# Reshaping a minibinder against phosphopantetheine adenylyltransferase

Our target was phosphopantetheine adenylyltransferase: MKIAIYPGTFDPVTNGHYDLIKRAACMFEKLVIGVAESPSKATLFSLDERVALLRETCYELPNVSVEGFSGLLVDFATEQNASILVRGLRTTMDFEYEFGLTTMYRRLKPELESLFLTPSEEFAFLSSTLVREVAIHGGEIEQFVPGCVHQAVVAKVKAFKN

We began with this 78-residue minibinder: QLRAWIYYQQKDGRILKVLDLVIVDGRVTSRLYPSVADSEDKKEIMADFLQNIANKYSGQVRKDLLALKQEVKNAKPQ

Predicted structure:
Amino acid sequence: MKIAIYPGTFDPVTNGHYDLIKRAACMFEKLVIGVAESPSKATLFSLDERVALLRETCYELPNVSVEGFSGLLVDFATEQNASILVRGLRTTMDFEYEFGLTTMYRRLKPELESLFLTPSEEFAFLSSTLVREVAIHGGEIEQFVPGCVHQAVVAKVKAFKN
Amino acid sequence: QLRAWIYYQQKDGRILKVLDLVIVDGRVTSRLYPSVADSEDKKEIMADFLQNIANKYSGQVRKDLLALKQEVKNAKPQ
Repeated sequence: MKIAIYPGTFDPVTNGHYDLIKRAACMFEKLVIGVAESPSKATLFSLDERVALLRETCYELPNVSVEGFSGLLVDFATEQNASILVRGLRTTMDFEYEFGLTTMYRRLKPELESLFLTPSEEFAFLSSTLVREVAIHGGEIEQFVPGCVHQAVVAKVKAFKN
Repeated sequence: QLRAWIYYQQKDGRILKVLDLVIVDGRVTSRLYPSVADSEDKKEIMADFLQNIANKYSGQVRKDLLALKQEVKNAKPQ
């Protein structure tokens, strides 16, 4: 059985992420969503909140699990017995960033293969950063995120402004 | 139904497209790129993907996906 990891910060998970998760779940026997702790940057949601939102979003996908992690992704992959790393590619600038990261990961764990998926054209523009920026400035985000995430972002932004 | 544009990181570090796959209205449209044959492990991973997808279909779609799997298995490095 091959296990794949889809890593990211997911602050928050978007409909673009979920589209990619659904497609990856179709391709692999098991998919682990790795939610990265981000100690060096402020996040809108805590690690536990991001994990919980992902678990609720992915509830109906039986071969998908969600785990938070800190430290190196390759160590997390070893802990999960995963041999495949799945990442999203949206733009040509993503290629340069991903090239550096995955080259380093391959040096550290050669048996870990990197596979990249592009989003559906519908979601090609969509990122967590865009969602956060729109929400902070009072824009509507319901079309960009799962329903539970929409409610959580609205509540978080309201509390953050207080 | 299913749209997949898949890239692999090659041994030399480049990220190259390996498969375009579209399954819509009972039809399979695909393009397999030589970069899939960068290693036997990459070919095996792709063949497993195609088998997993084919298991979700019947009829001509399944046949086309299994034929694509065989094309992957036969792919040679450039």

Let's walk across the site. The binder's first strand lay along a target strand, making backbone hydrogen bonds to the target's Phe116 and Thr118. Binder Tyr7 and Ile15 met a hydrophobic patch around target Phe95, while binder Gln9 reached target Thr102 and Thr103. The binder's second helix ran from the target's charged Glu113 and Lys2 toward its Cys26 and Met27.

Every structure and binding outcome here came from computation, with nothing measured experimentally. Each step made one or two mutations in the best design so far and was compared with it.

## The paired strand and the start of the helix

The first step combined Trp5Glu, in the first strand, with Asp41Arg, in the second helix. According to the prediction, this variant bound far better than the start. Glu5 kept tryptophan's backbone bond to target Thr118 and added a hydrogen bond and close contact with that residue. Asp41 had put a negative charge beside target Glu113, whereas arginine lay against target Glu111 and Glu113 and bonded to the former's backbone. Binder Asp48 also gained a salt bridge to target Lys2. Relief of repulsion plausibly helped, but we cannot divide the credit. Both mutations were carried forward.

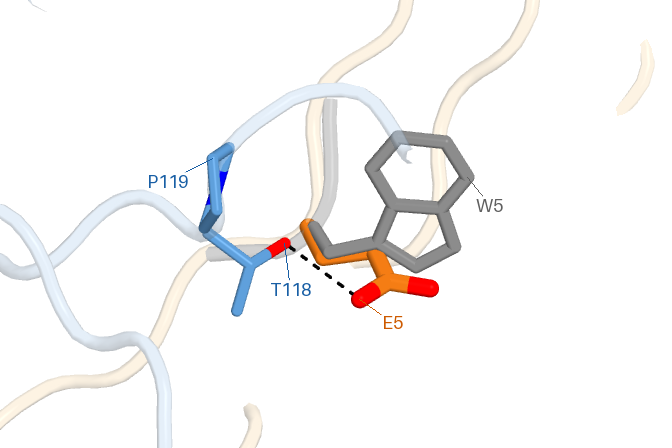
Trp5Glu beside target Thr118 and Pro119, with the old side chain in gray, the new one in orange and target residues in blue. The close-ups each come from a single predicted structure, whose polar contacts are dashed; the discussion ignores those that don't recur across predictions.

With Arg41Ile, the design likely ranked below the best design so far as a binder. Isoleucine still touched target Glu113 but lost all contact with target Glu111. A short hydrocarbon side chain cannot donate arginine's hydrogen bond, which may have been part of the cost.

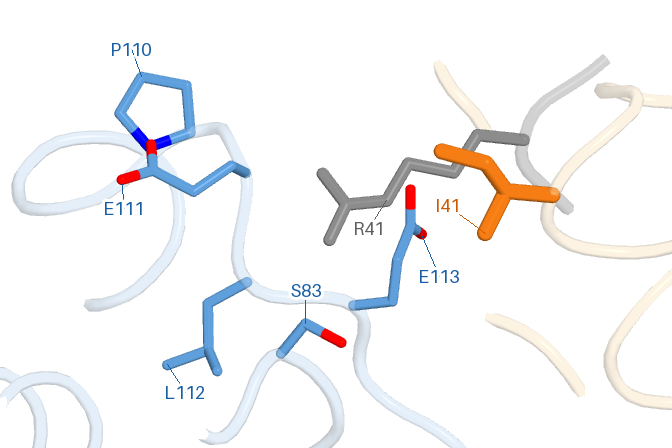
Arg41Ile near target Ser83, Glu111 and Glu113.

Next came Glu5Thr with Ile45Trp, and predicted affinity decreased. Threonine kept the backbone pairing and contact with target Thr118, but not glutamate's extra hydrogen bond. In the helix, tryptophan met target Lys2 and Ile84 while giving up target Glu113. Binder Gln9 lost its backbone bond to target Ser114, and binder Lys42 came near the similarly charged target Arg106. Either mutation could have been responsible, and neither was kept.

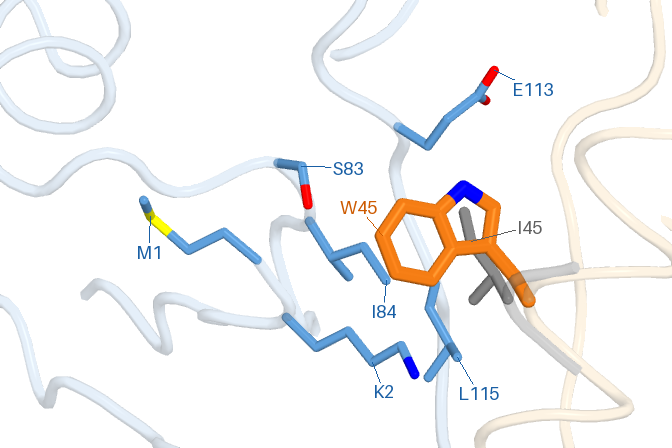
Ile45Trp among target Lys2, Ile84 and Glu113.

## Along the first strand and across to the helix

Following Tyr7Thr and Lys56Met, the binder was expected to bind much more weakly. Tyr7 had rested among target Leu89, Phe95, Phe116 and Thr118, and Lys56, in the helix, against target Cys26. The variant could not be placed reliably on the target, leaving no new contacts to read. Removing a ring from a hydrophobic patch was a plausible cause, though this step did not isolate it.

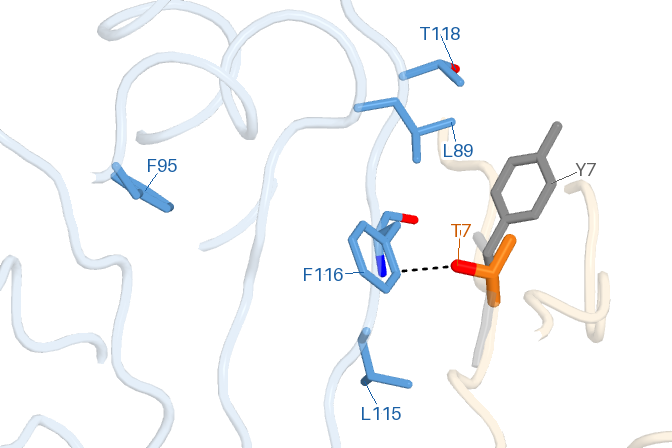
Tyr7Thr with target Leu89, Phe95 and Phe116.

Further along the strand, the Gln9Tyr variant was predicted to bind worse than the best design so far. Glutamine had hydrogen-bonded to target Thr102 and Thr103. Tyrosine kept the Thr103 bond and lay against target Phe99, Thr102 and Arg106, but the Thr102 bond and the backbone pairing with target Ser114 disappeared. Extra packing apparently did not repay the lost polar fit.

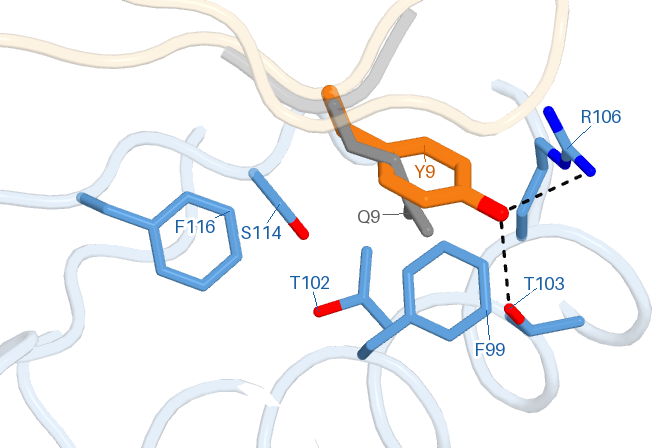
Gln9Tyr near target Phe99, Thr102, Thr103 and Ser114.

Back in the helix, Arg41Lys likely placed the binder below the best design so far. Lysine preserved the positive charge, the bond to the backbone of target Glu111 and the contact with target Glu113, yet no longer nestled against Glu111. This suggested that arginine's longer reach and flat guanidinium group offered something beyond charge.

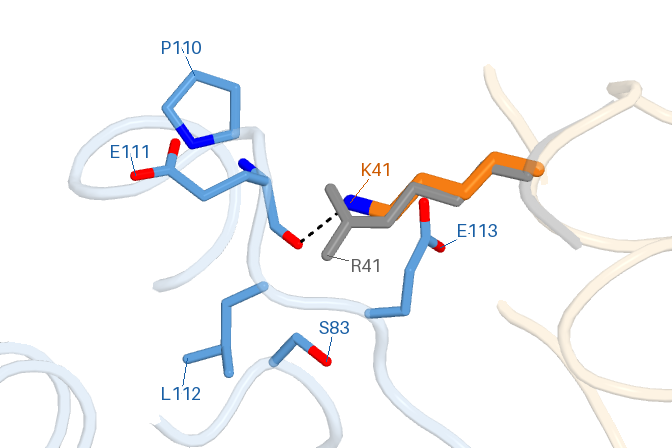
Arg41Lys beside target Glu111 and Glu113.

The Ile6Trp variant's computed affinity decreased sharply. Isoleucine, in the first strand, had fitted against target Leu115 and Leu117, and with tryptophan no dependable bound arrangement emerged. Both residues are hydrophobic, so the likelier trouble was size: an indole ring may not have fitted where the strands met.

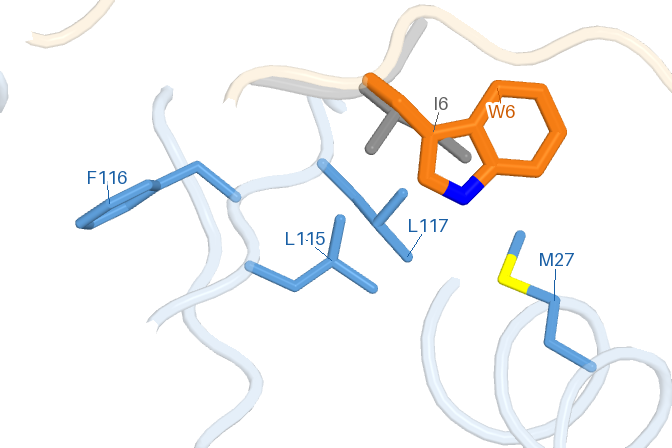
Ile6Trp with target Met27, Leu115 and Leu117.

Following Leu2Ser, at the start of that strand, modelled binding was much weaker. Leucine had leaned on target Arg23, whose long side chain offers a hydrocarbon surface, while serine found no lasting partner. Binder Gln9 also lost its backbone bond to target Ser114, so leucine may have helped to seat the whole strand.

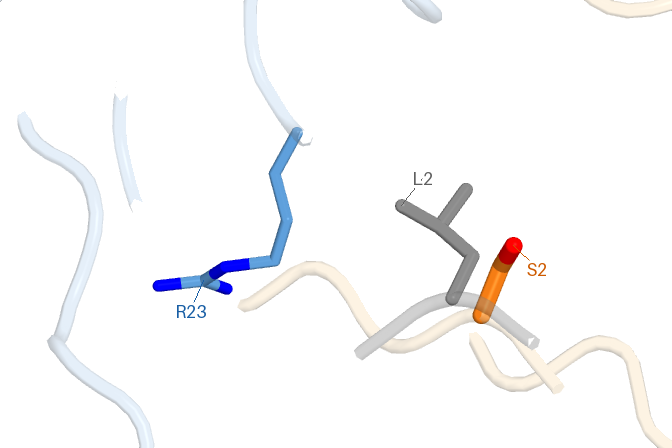
Leu2Ser next to target Arg23.

## The aromatic patch and the charged flanks

We then come to Tyr7Asn with Ile53Tyr, which, according to the prediction, bound far worse than the best design so far. Asparagine kept the backbone pairing with target Phe116 and added a hydrogen bond there, but tyrosine's packing was gone. In the helix, Ile53 had only grazed target Cys26, whereas Tyr53 pressed against target Cys26 and Met27. Contacts elsewhere fell away, including the salt bridge from binder Lys42 to target Glu113. The gains seemingly could not offset the losses, whichever mutation caused the decline.

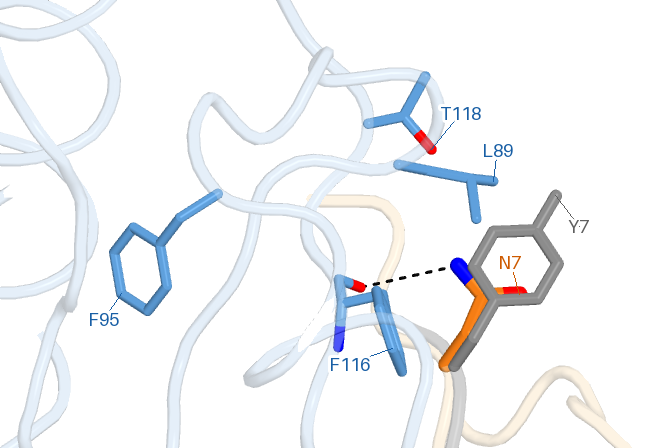
Tyr7Asn among target Leu89, Phe95, Phe116 and Thr118.

With Gly13Lys in the second strand and Glu44Arg in the helix, the binder likely ranked far below the best design so far. Glycine had just brushed target Phe99 and Arg106. Lysine made fuller contact with Phe99 but brought its positive charge near target Arg107. Arg44 lost glutamate's faint contact with target Lys2. Backbone bonds to target Thr118 and Ser114 vanished too, as did the salt bridge to target Glu113. Both mutations added positive charge near basic target residues, so repulsion was a reasonable suspect.

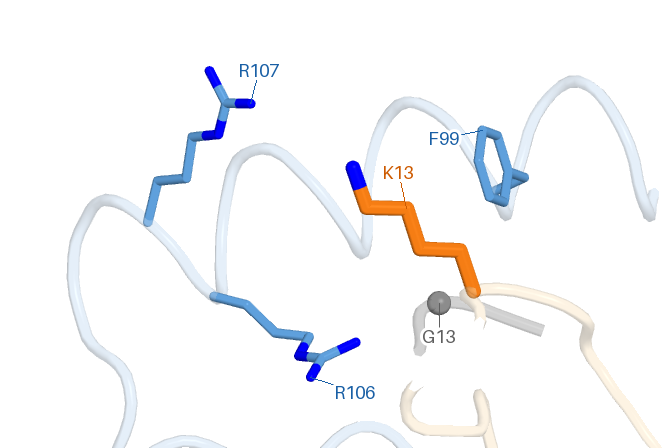
Gly13Lys near target Phe99, Arg106 and Arg107.

For Tyr7Ile with Gly13Met, expected affinity fell steeply. No trustworthy complex was obtained, so we cannot say what replaced tyrosine's contacts around target Phe116 or glycine's light touch on target Phe99. Isoleucine may have been a poor substitute for a flat ring, or position 13 may have had little room for a side chain.

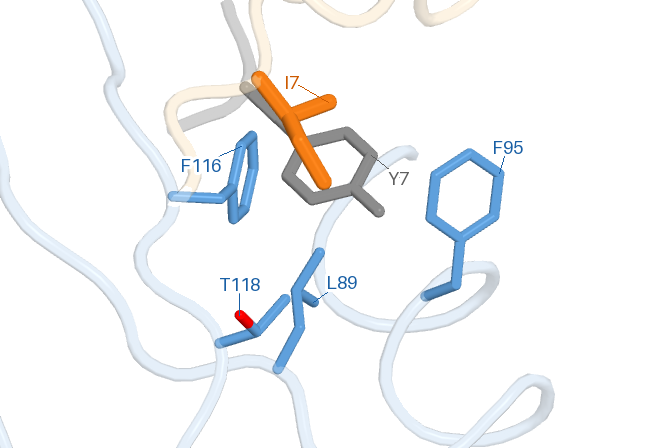
Tyr7Ile with target Leu89, Phe95 and Phe116.

Following Arg41Ser, the binder was predicted to bind more weakly. Serine hardly reached target Glu113 and made none of arginine's contacts with target Glu111. Binder Asp48 lost its salt bridge to target Lys2, and binder Gln10 its backbone bond to target Arg106. Like isoleucine and lysine, serine failed to lie against Glu111, which argued for arginine's particular shape. We kept Arg41.

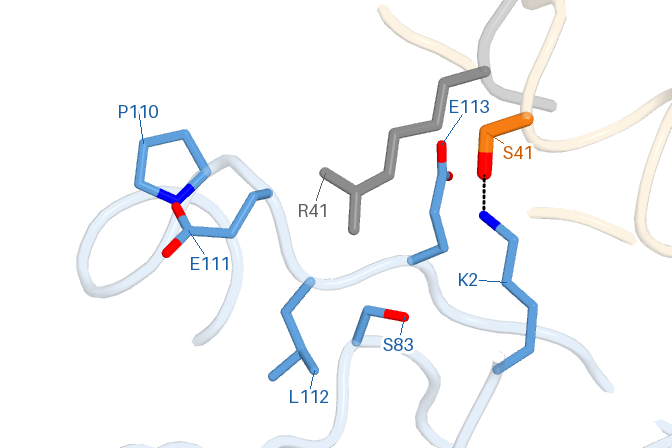
Arg41Ser near target Lys2, Glu111 and Glu113.

## The surface around target Met27 and Leu115

Midway along the helix, the Phe49Trp variant bound far worse in the prediction than the best design so far. Both rings rested on target Met27, so the contacts did not explain the drop. Crowding by the larger ring was one possibility.

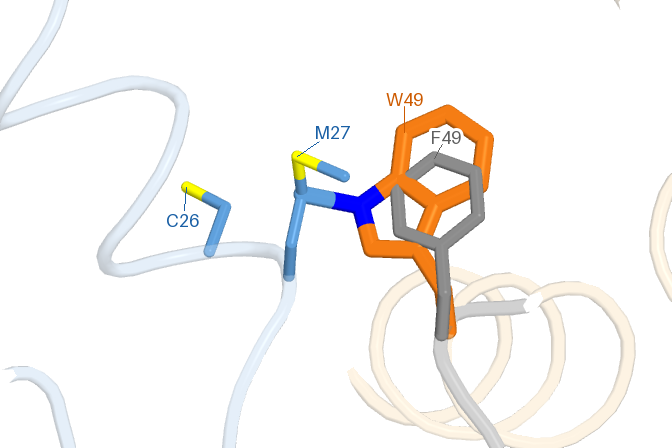
Phe49Trp beside target Cys26 and Met27.

With Tyr8Met, in the first strand, the binder likely ranked above the best design so far. Old and new side chains both lay against target Leu115, and binder Glu5 actually lost its backbone bond to target Thr118. The contacts offered no clear reason for the gain, although flexible methionine may have settled against leucine more comfortably than a rigid ring. Met8 was carried forward.

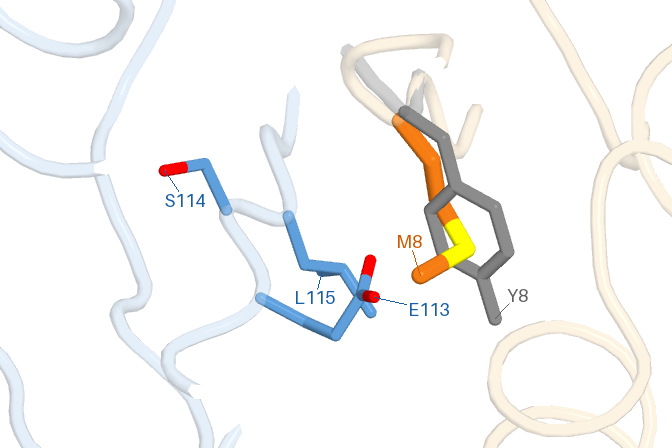
Tyr8Met along target Glu113, Ser114 and Leu115.

The Lys56Val variant's modelled affinity decreased. From the far end of the helix, lysine had reached target Cys26, while valine made no sustained contact. Valine is shorter and generally less at home in helices, and either property could have mattered. Lys56 stayed.

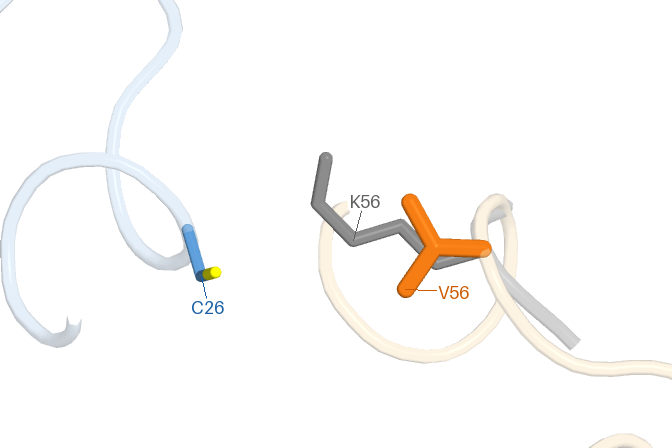
Lys56Val near target Cys26.

Following Phe49Val, the binder was expected to bind much more strongly. Valine kept phenylalanine's contact with target Met27 and also met target Phe28. Binder Asn52 gained contact with that same Phe28, binder Ile53 formed a backbone bond with target Cys26, and binder Glu5 recovered its backbone bond to target Thr118. Taken with the tryptophan result, this suggested that a smaller side chain let the helix sit closer. Val49 was carried forward.

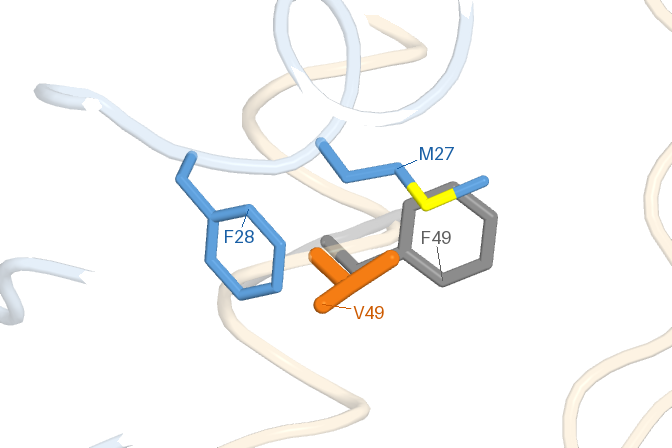
Phe49Val beside target Met27 and Phe28.

## The middle and ends of the first strand

The next step paired Tyr7Phe with Ile45Phe, and the prediction had it binding worse than the best design so far. Phe7 kept tyrosine's contacts and touched target Phe95, which tyrosine by then no longer did. In the helix, Phe45 stayed on target Ile84 but traded target Lys2 and Glu113 for Phe28 and Leu115. Binder Met8 shifted from target Leu115 to Glu113, and although binder Arg41 gained a salt bridge there, backbone bonds to target Thr118 and Ser114 were lost. The new ring at 45 may have displaced Met8, but neither mutation was tested alone.

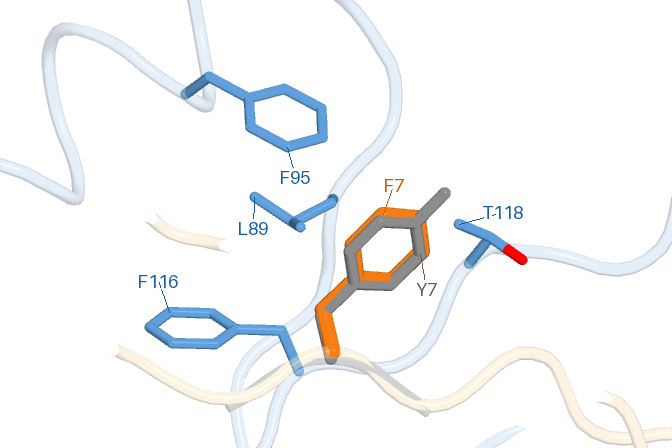
Tyr7Phe among target Leu89, Phe95, Phe116 and Thr118.

With Arg3Lys in the first strand and Lys11Arg in the loop after it, the binder likely ranked alongside the best design so far. Before and after, position 3 bonded to target Arg23 and position 11 to target Arg106 through the binder's backbone. That probably explained why exchanging similar side chains mattered so little. Neither mutation was kept.

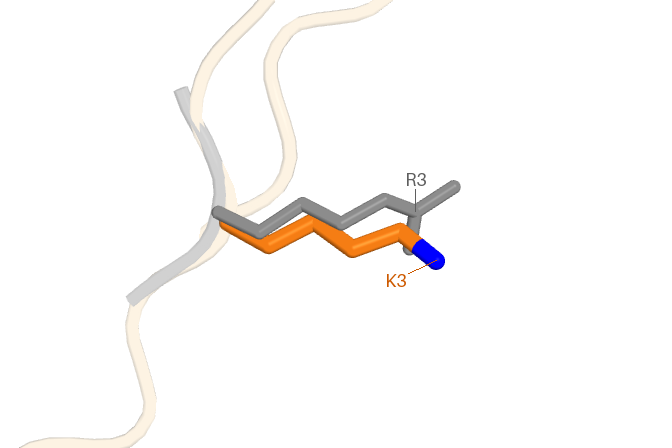
Arg3Lys, with no target residue close enough to be drawn.

## The whole interface

The best design overall carried Trp5Glu, Tyr8Met, Asp41Arg and Phe49Val. Its interface was modelled with confidence, and it was predicted to bind far better than the start.

Here is its sequence: QLRAEIYMQQKDGRILKVLDLVIVDGRVTSRLYPSVADSERKKEIMADVLQNIANKYSGQVRKDLLALKQEVKNAKPQ

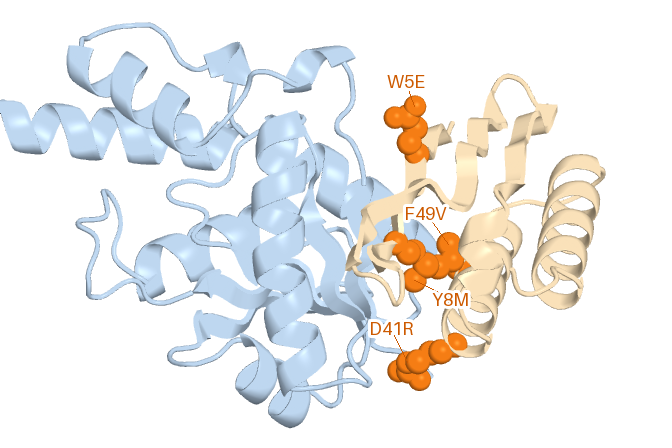
The final complex, with the target in pale blue, the binder in pale orange and the side chains that differ from the start as orange spheres.

So what did this target want from a binder? The predictions favored a strand paired with the target's Ser114, Phe116 and Thr118. Along it, they favored leucine at binder position 2, compact hydrophobic isoleucine at 6, flexible methionine at 8 and hydrogen-bonding glutamine at 9. Glutamate at 5 and an aromatic ring at 7 belonged to the best design, though those positions were only changed alongside others. Positions 3 and 11 worked through the backbone and tolerated an exchange of basic residues.

On the binder's helix, the predictions favored arginine at 41 against target Glu111 and Glu113, a small hydrophobic side chain at 49 against target Met27 and Phe28, and lysine's reach at 56. They disfavored tryptophan at 6 or 49 and, on the less certain evidence of paired mutations, aromatic rings in place of Ile45, long side chains in place of Gly13 and added positive charge near the target's basic residues. Extra contacts were repeatedly a poor trade when they came with lost backbone pairing.